User: What surface does this minibinder cover on its target, a response regulator receiver domain-containing protein from Bacillaceae?

Target: MNSLTVALIEDEPSHATLMDYHLKQIGVTVHLYTSGQAYLQEMDTFSNQLVIISDQIYAEQITDFVSELEKRSSVPMLIMTTGRQERVQTTTITIEYLHKPFSIHKFRQSVSAFLDDTLITI

Starting binder: SEEEEEEEELSEGELAYLGAYIRILHRKLMKIVKKLKKKGKSSPEDEKEIDKLLEKLYRAKRYFFSN

Backbone model:
Amino acid sequence: MNSLTVALIEDEPSHATLMDYHLKQIGVTVHLYTSGQAYLQEMDTFSNQLVIISDQIYAEQITDFVSELEKRSSVPMLIMTTGRQERVQTTTITIEYLHKPFSIHKFRQSVSAFLDDTLITI
Amino acid sequence: SEEEEEEEELSEGELAYLGAYIRILHRKLMKIVKKLKKKGKSSPEDEKEIDKLLEKLYRAKRYFFSN
Repeated sequence: MNSLTVALIEDEPSHATLMDYHLKQIGVTVHLYTSGQAYLQEMDTFSNQLVIISDQIYAEQITDFVSELEKRSSVPMLIMTTGRQERVQTTTITIEYLHKPFSIHKFRQSVSAFLDDTLITI
Repeated sequence: SEEEEEEEELSEGELAYLGAYIRILHRKLMKIVKKLKKKGKSSPEDEKEIDKLLEKLYRAKRYFFSN
């Protein structure tokens, strides 16, 4: 099956389940991770068109994750943020922010905007 | 009382209560999403309820982790 693939990195189960549900409603394949480190260890297994990550992952700093990711990939990123983190600096990764609290409509809109640039509709 | 502190710090009991409240909200959210999966579709009413829960979670978590 040739569908677009999204990595979702979220360690809170109810948020992860909610986002997974709505992403699947958009028609993308979702790979779930509970940490950025788990993603980094498995990222060569799958080709992802978008990385969605919470900046509230326990014991992880979003700036460290992006610094490690950009050594290996230029995949675009959507960061779900509370607005307290410094903006991440990168030369190779397109980053957009989705500010909490956000509506389900806003979530779908933000993801679809990324996917419209490279989307293959099934 | 003369020992009122200007910084509004939560007591141990208030933090415990707030933590429990956050857990209840997460459980409620999970319940709703499981129902949506069974239905296969979400209604505007479902999405409004979810949006309210996300707002409550954000506010509670912001207060909890600021203390």

Expert: Its two helices cover the target helix bearing Ser14, Thr17, Leu18 and Tyr21, plus the neighbouring stretch from Lys100 to Ile104. All structures and binding effects here are computed, not measured.

User: In the first round, is the binder with V33L+K37Y+L54I better, worse or the same?

Expert: Far worse, by prediction. Binder Val33 rests on target Thr17 and Leu18, Lys37 on target Tyr21, and Leu54 on target Leu18. The variant has no reliable placement, perhaps because larger or differently branched side chains crowd this patch.

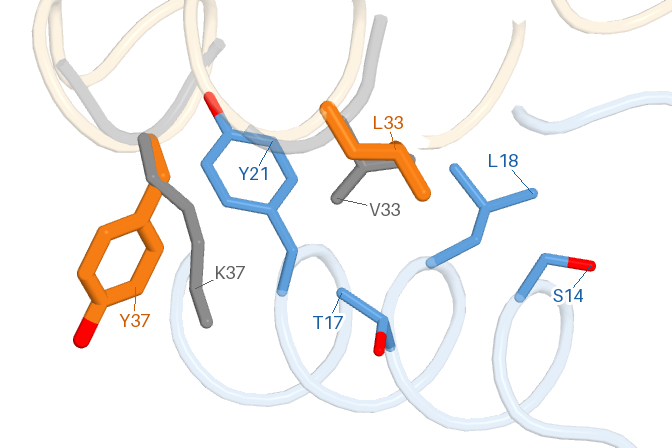
V33L and K37Y near target Thr17, Leu18 and Tyr21, with old side chains gray, new ones orange and target residues blue. Dashes in these pictures mark polar contacts in a single prediction; the discussion ignores those that don't recur across predictions.

User: Suppose V33R+S42L+L54A were introduced instead. What would happen?

Expert: Binding would probably weaken sharply, with no dependable pose. Arg33 may force a long, charged side chain against target Leu18 while Ala54 withdraws packing from it. Binder Ser42 only grazes the target beforehand.

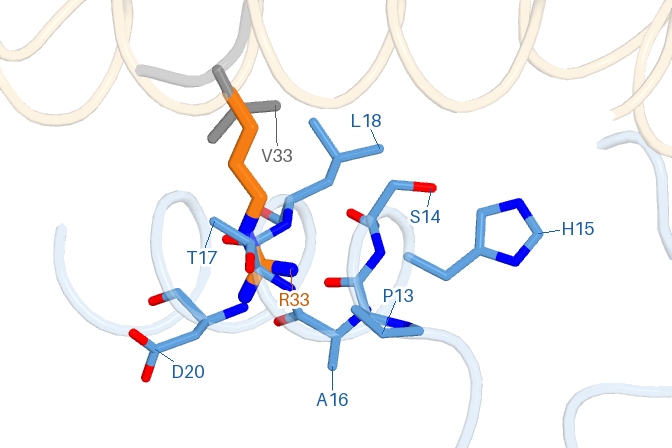
V33R near target Thr17 and Leu18, overlaid on the earlier pose.

User: How would E3D+I50T change the interaction?

Expert: It is predicted to strengthen it, and this becomes the best design so far. Binder position 3 makes no lasting contact either way. The smaller, more polar Thr50 meets target Leu18 and Ile104 as isoleucine did, and binder Glu47 loses its salt bridge to target Arg108. These contacts don't explain the gain.

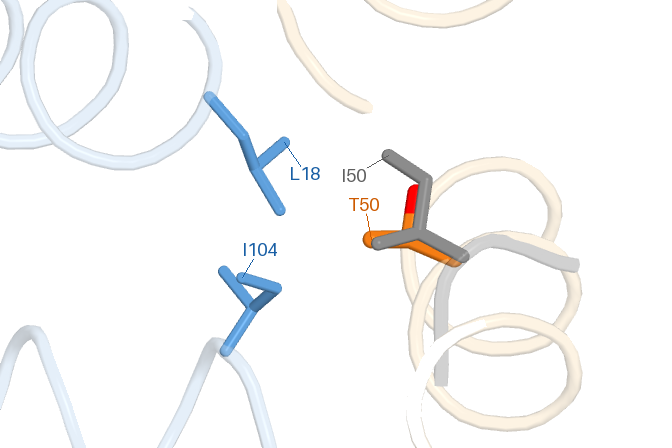
I50T beside target Leu18 and Ile104.

User: Building on that, is G40K+Y58G better, worse or the same?

Expert: Worse, in the model. The binder's loop gains backbone hydrogen bonds to target Gln25 and Tyr21, but Gly58 gives up the tyrosine's packing on target Thr82, Lys100 and Pro101. Losing that ring plausibly outweighs the gain, and glycine also tends to destabilize helices.

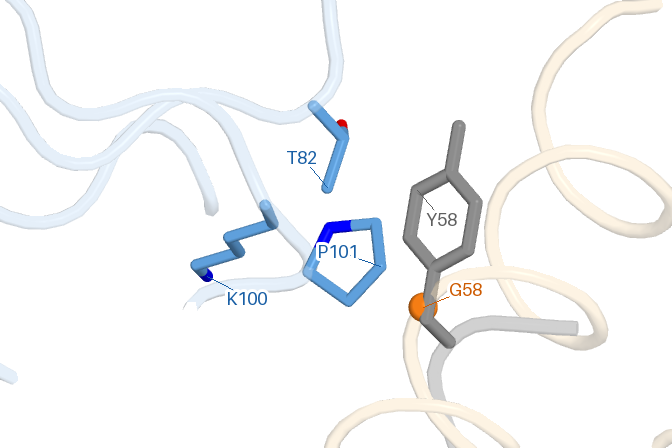
Y58G opposite target Thr82, Lys100 and Pro101.

User: Suppose the substitutions were L29M+M30L+Y58T.

Expert: Binding would likely be much weaker. Binder Met29 keeps leucine's contacts with target Ser14 and Leu18, but the shorter Leu30 holds only target Thr17, losing Pro13 and Ser14. Thr58 scarcely reaches target Lys100 and Pro101. Thinner packing on both helices may be the cost.

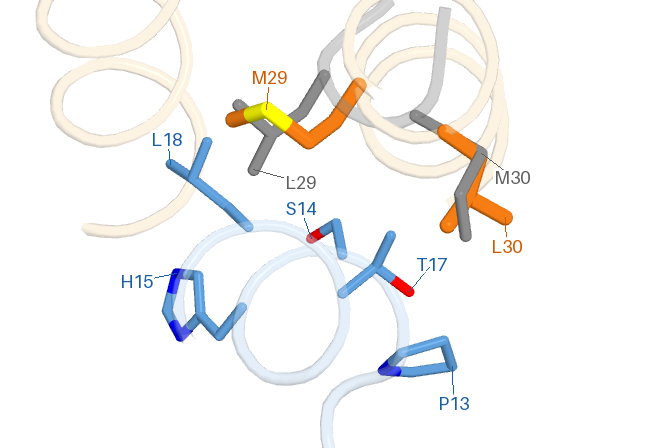
L29M and M30L against target Pro13, Ser14, Thr17 and Leu18.

User: What would E9R+H26N+L36I do to the interaction?

Expert: It is expected to weaken it. Binder position 9 stays clear of the target, and Asn26 retains histidine's hydrogen bonds to target Glu12 and Ser14. Ile36 still touches target Tyr21 but loses a backbone hydrogen bond to it. Binder Leu29 and Thr50 also slip off target Leu18 and Ile104, respectively, so no single cause stands out.

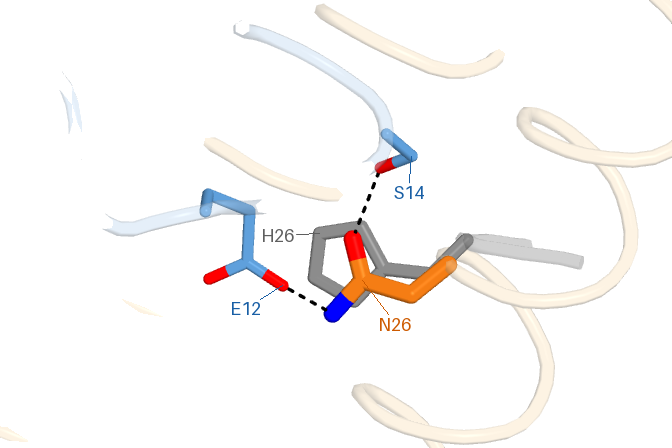
H26N beside target Glu12 and Ser14.

User: Is E47Q+L54M better, worse or level?

Expert: Worse, as predicted. Binder Gln47 lies against target Ile104 as glutamate did, and Met54 adds target His15 to the Leu18 contact. Removing a charge or adding flexibility might matter, but the contacts show no clear reason.

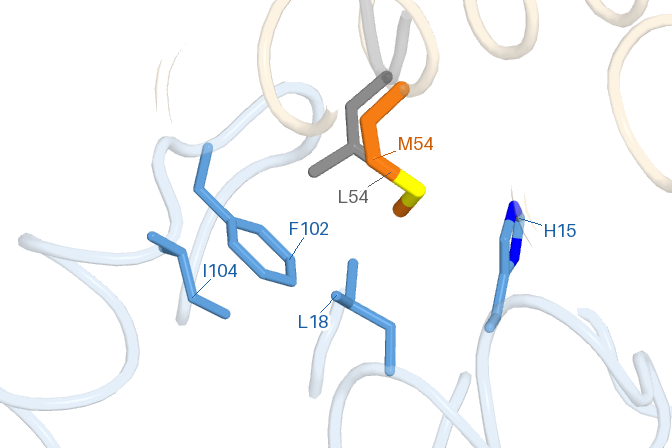
L54M near target His15, Leu18, Phe102 and Ile104.

User: Suppose E47M+T50A+L54M went in.

Expert: Binding would probably fall steeply, and no convincing complex emerges. The original side chains together cover target Leu18 and Ile104. Met54 still allowed a pose last round, so shrinking binder Thr50 or making position 47 hydrophobic may add to the damage.

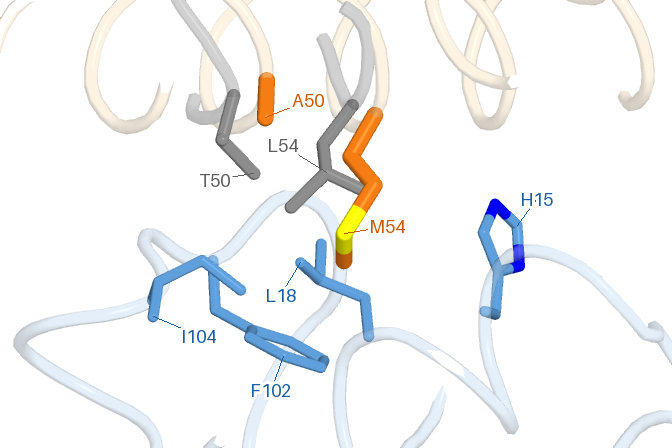
L54M and T50A near target Leu18 and Ile104.

User: How would V33G+L36Q affect things?

Expert: They would greatly weaken predicted binding, leaving the pose uncertain. Glycine removes the side chain lying on target Thr17 and Leu18 and may loosen the binder's first helix. Glutamine puts a polar group where leucine meets the ring of target Tyr21.

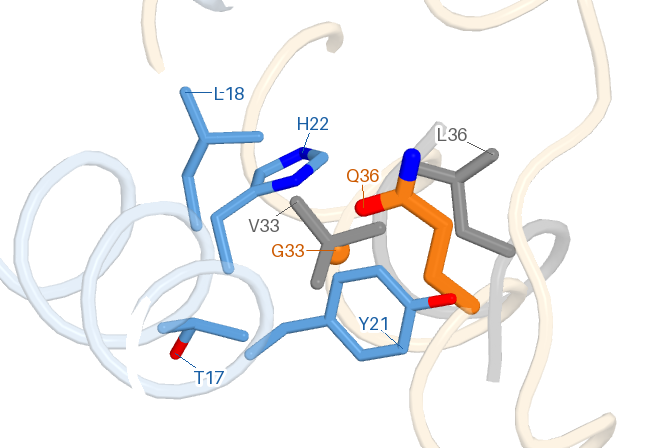
V33G and L36Q near target Thr17, Leu18 and Tyr21.

User: Does H26M+L54Y come out better, worse or the same?

Expert: About the same, by prediction, so it isn't kept. Binder Met26 trades hydrogen bonds with target Glu12 and Ser14 for packing on Pro13 and Ser14. Tyr54 leaves target Leu18 for His15 and Pro101. With new backbone hydrogen bonds from the binder's loop, gains and losses may cancel.

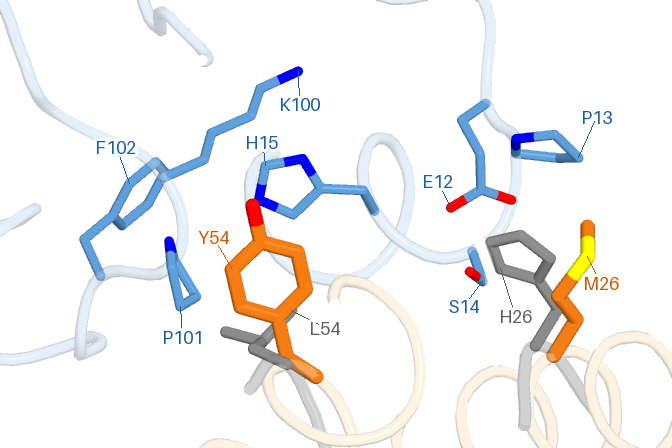
L54Y and H26M near target Glu12, Pro13, Ser14, His15 and Pro101.

User: Suppose the binder carried S42F+E47H+Y58W.

Expert: It would likely bind far more weakly, with no trustworthy pose. Phe42 adds bulk where serine just brushes target Tyr21 and His22, His47 replaces the glutamate on target Ile104, and Trp58 enlarges the ring on target Pro101. Any of them could be responsible.

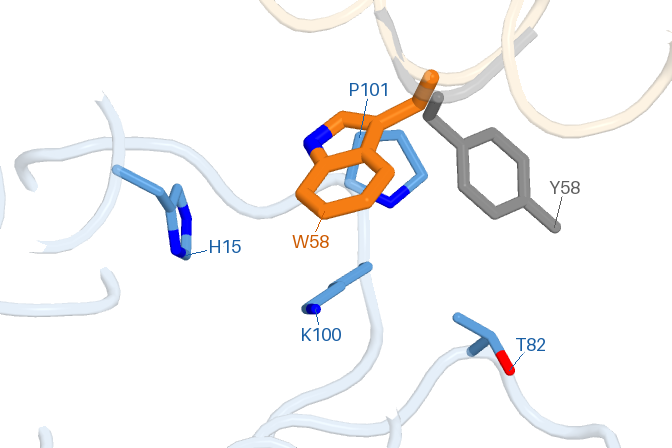
Y58W near target His15, Thr82, Lys100 and Pro101, overlaid on the earlier pose.

User: How would V33A+K41H+L57I change the interaction?

Expert: It should strengthen it, according to the model, and all three carry forward. Binder Ala33 keeps valine's contacts with target Thr17 and Leu18. His41 makes a backbone hydrogen bond to target Tyr21, which lysine only skimmed, and Ile57 newly reaches target His15. Binder Lys37 also gains a salt bridge to target Asp20. A smaller, helix-friendly residue at 33 may let the helix settle closer, though its share isn't isolated.

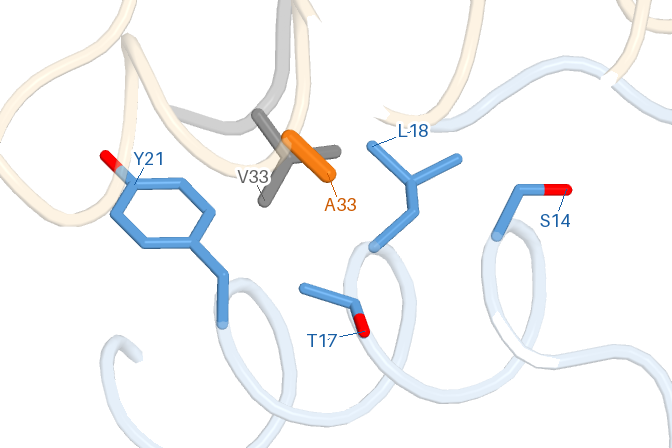
V33A facing target Thr17 and Leu18.

User: Against that design, is L29F+Y58V+K61R better, worse or the same?

Expert: Far worse, as computed, without a credible pose. Phenylalanine may overfill binder Leu29's place against target Ser14, His15 and Leu18, while valine lacks the ring that covers target Pro101. Binder Lys61 hardly meets target Gln56 to begin with.

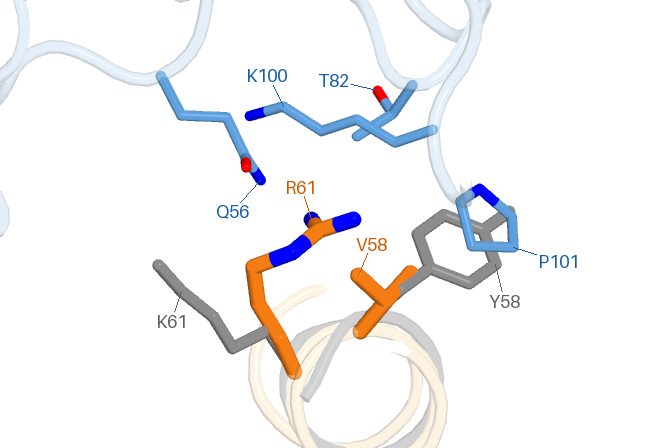
Y58V and K61R near target Gln56, Lys100 and Pro101, overlaid on the earlier pose.

User: Suppose D51L+L54Q+E55Q were introduced.

Expert: Binding would probably drop a long way. Binder Leu51 still touches target Ser103 but cannot make aspartate's hydrogen bond to the Ile104 backbone. Gln54 swaps packing on target Leu18 and Ile104 for a hydrogen bond to His15, while Gln55 stays on target Pro101. Polar and hydrophobic groups seem to have traded places unfavorably.

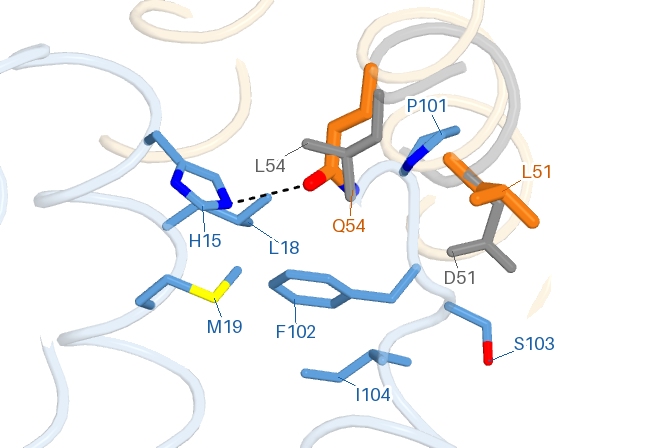
L54Q and D51L near target His15, Leu18, Ser103 and Ile104.

User: What would H26N+Y58W+F65D do?

Expert: It is predicted to strengthen binding, giving a new best design so far. Binder Asn26 hydrogen-bonds to target Ser14 and His15, where histidine in the preceding design only leaned on Glu12. Trp58 leaves target Thr82 but adds His15 and Phe102 to Lys100 and Pro101, a surface suited to a broad ring. Asp65 comes faintly into contact with target Gln56. H26N and Y58W each appeared in losing combinations earlier, so the accompanying residues seem to matter.

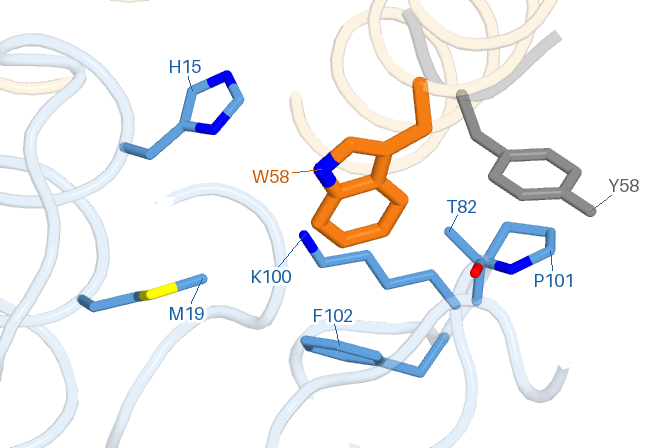
Y58W against target His15, Lys100, Pro101 and Phe102.

User: From there, is Y21R+R62I better, worse or the same?

Expert: The same, roughly, by prediction. The binder's own position 21 has no stable contact with either side chain. Ile62 packs against target Thr82, whereas arginine only grazed Lys100 and Pro101. Binder Glu47 loses target His22 and Ile104, perhaps offsetting that.

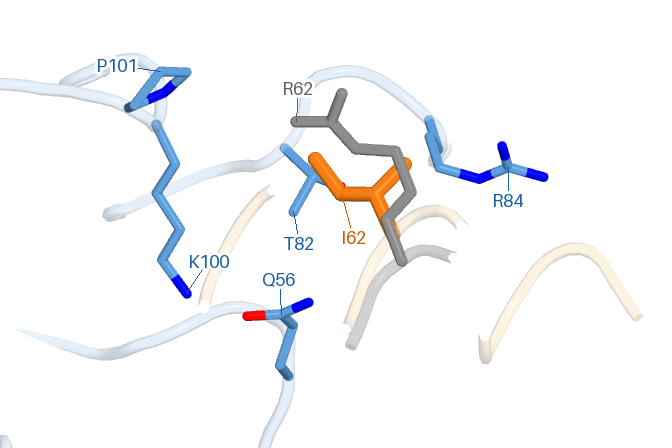
R62I near target Thr82, Lys100 and Pro101.

User: Suppose the round were E2N+R62I+S66G.

Expert: Probably little change at all. Binder Ile62 again finds target Thr82 and adds a backbone hydrogen bond to Arg84, which Gly66 just brushes. Position 2 remains out of contact. Extra contacts at this edge appear to buy little.

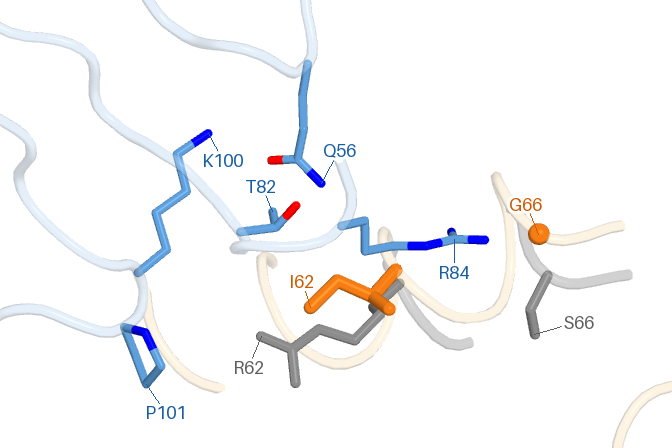
R62I and S66G near target Thr82 and Arg84.

User: How would L36I+K37V alter the interaction?

Expert: It likely wouldn't change it much, so the best design so far stays. Both binder positions still lie on target Tyr21. Val37 loses lysine's salt bridge to target Asp20 but also its closeness to the like-charged Lys24, and those effects may balance.

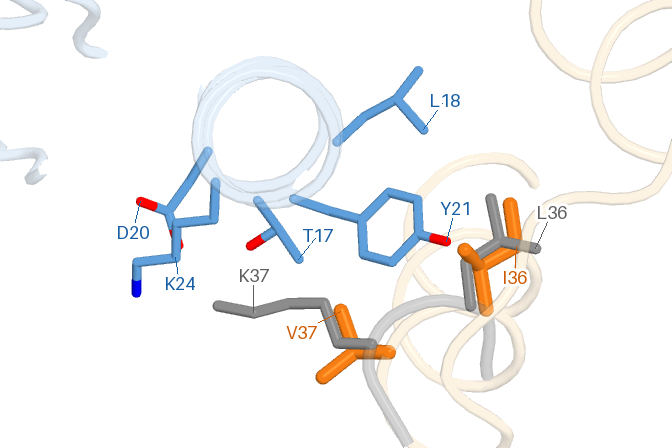
K37V and L36I near target Asp20, Tyr21 and Lys24.

User: Is E47H+K61P+R62W better, worse or the same?

Expert: Far worse in the prediction, with no settled placement. His47 replaces the glutamate lying on target His22 and Ile104. Binder positions 61 and 62 make only glancing contacts beforehand, but proline could break the second helix and tryptophan could crowd its edge.

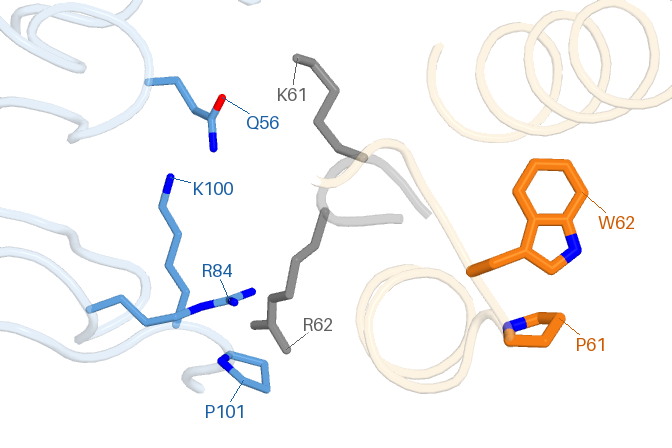
R62W and K61P near target Gln56, Arg84, Lys100 and Pro101, overlaid on the earlier pose.

User: Which design is best overall, and what does this target want?

Expert: The best carries E3D+I50T, V33A+K41H+L57I and H26N+Y58W+F65D. It is predicted to bind far better than the start, with a confidently modelled interface.

Final binder: SEDEEEEEELSEGELAYLGAYIRILNRKLMKIAKKLKKKGHSSPEDEKETDKLLEKIWRAKRYFDSN

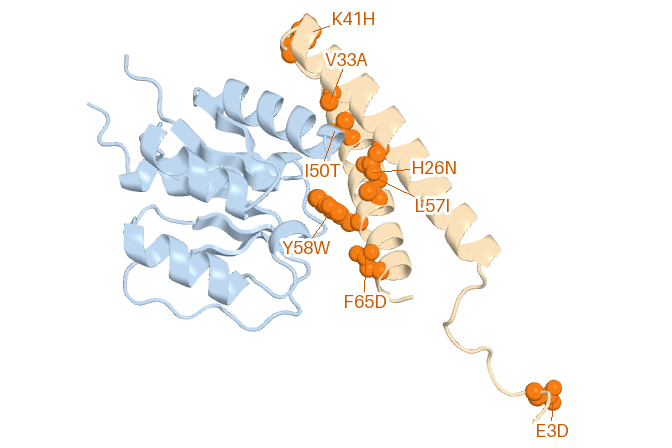
The final complex, with the target pale blue, the binder pale orange and side chains changed from the start as orange spheres.

On the binder's first helix, the predictions favor asparagine at 26 bonding to target Ser14 and His15, Leu29 and Met30 packing around target Ser14, and a small alanine at 33 over target Thr17 and Leu18. Target Tyr21 suits aliphatic packing from binder positions 36 and 37, alongside backbone hydrogen bonds from the loop.

On the second helix, they favor Glu47 by target Ile104, Thr50 and Leu54 on target Leu18, Asp51 bonding to the target's Ile104 backbone, and a large aromatic at 58 over target Pro101.

They disfavor combinations with glycine or anything larger than valine at binder position 33, a small residue at 58, alanine or glutamine at 54, or replacements for Glu47 or Asp51. Since every substitution comes with others, these preferences remain inferences.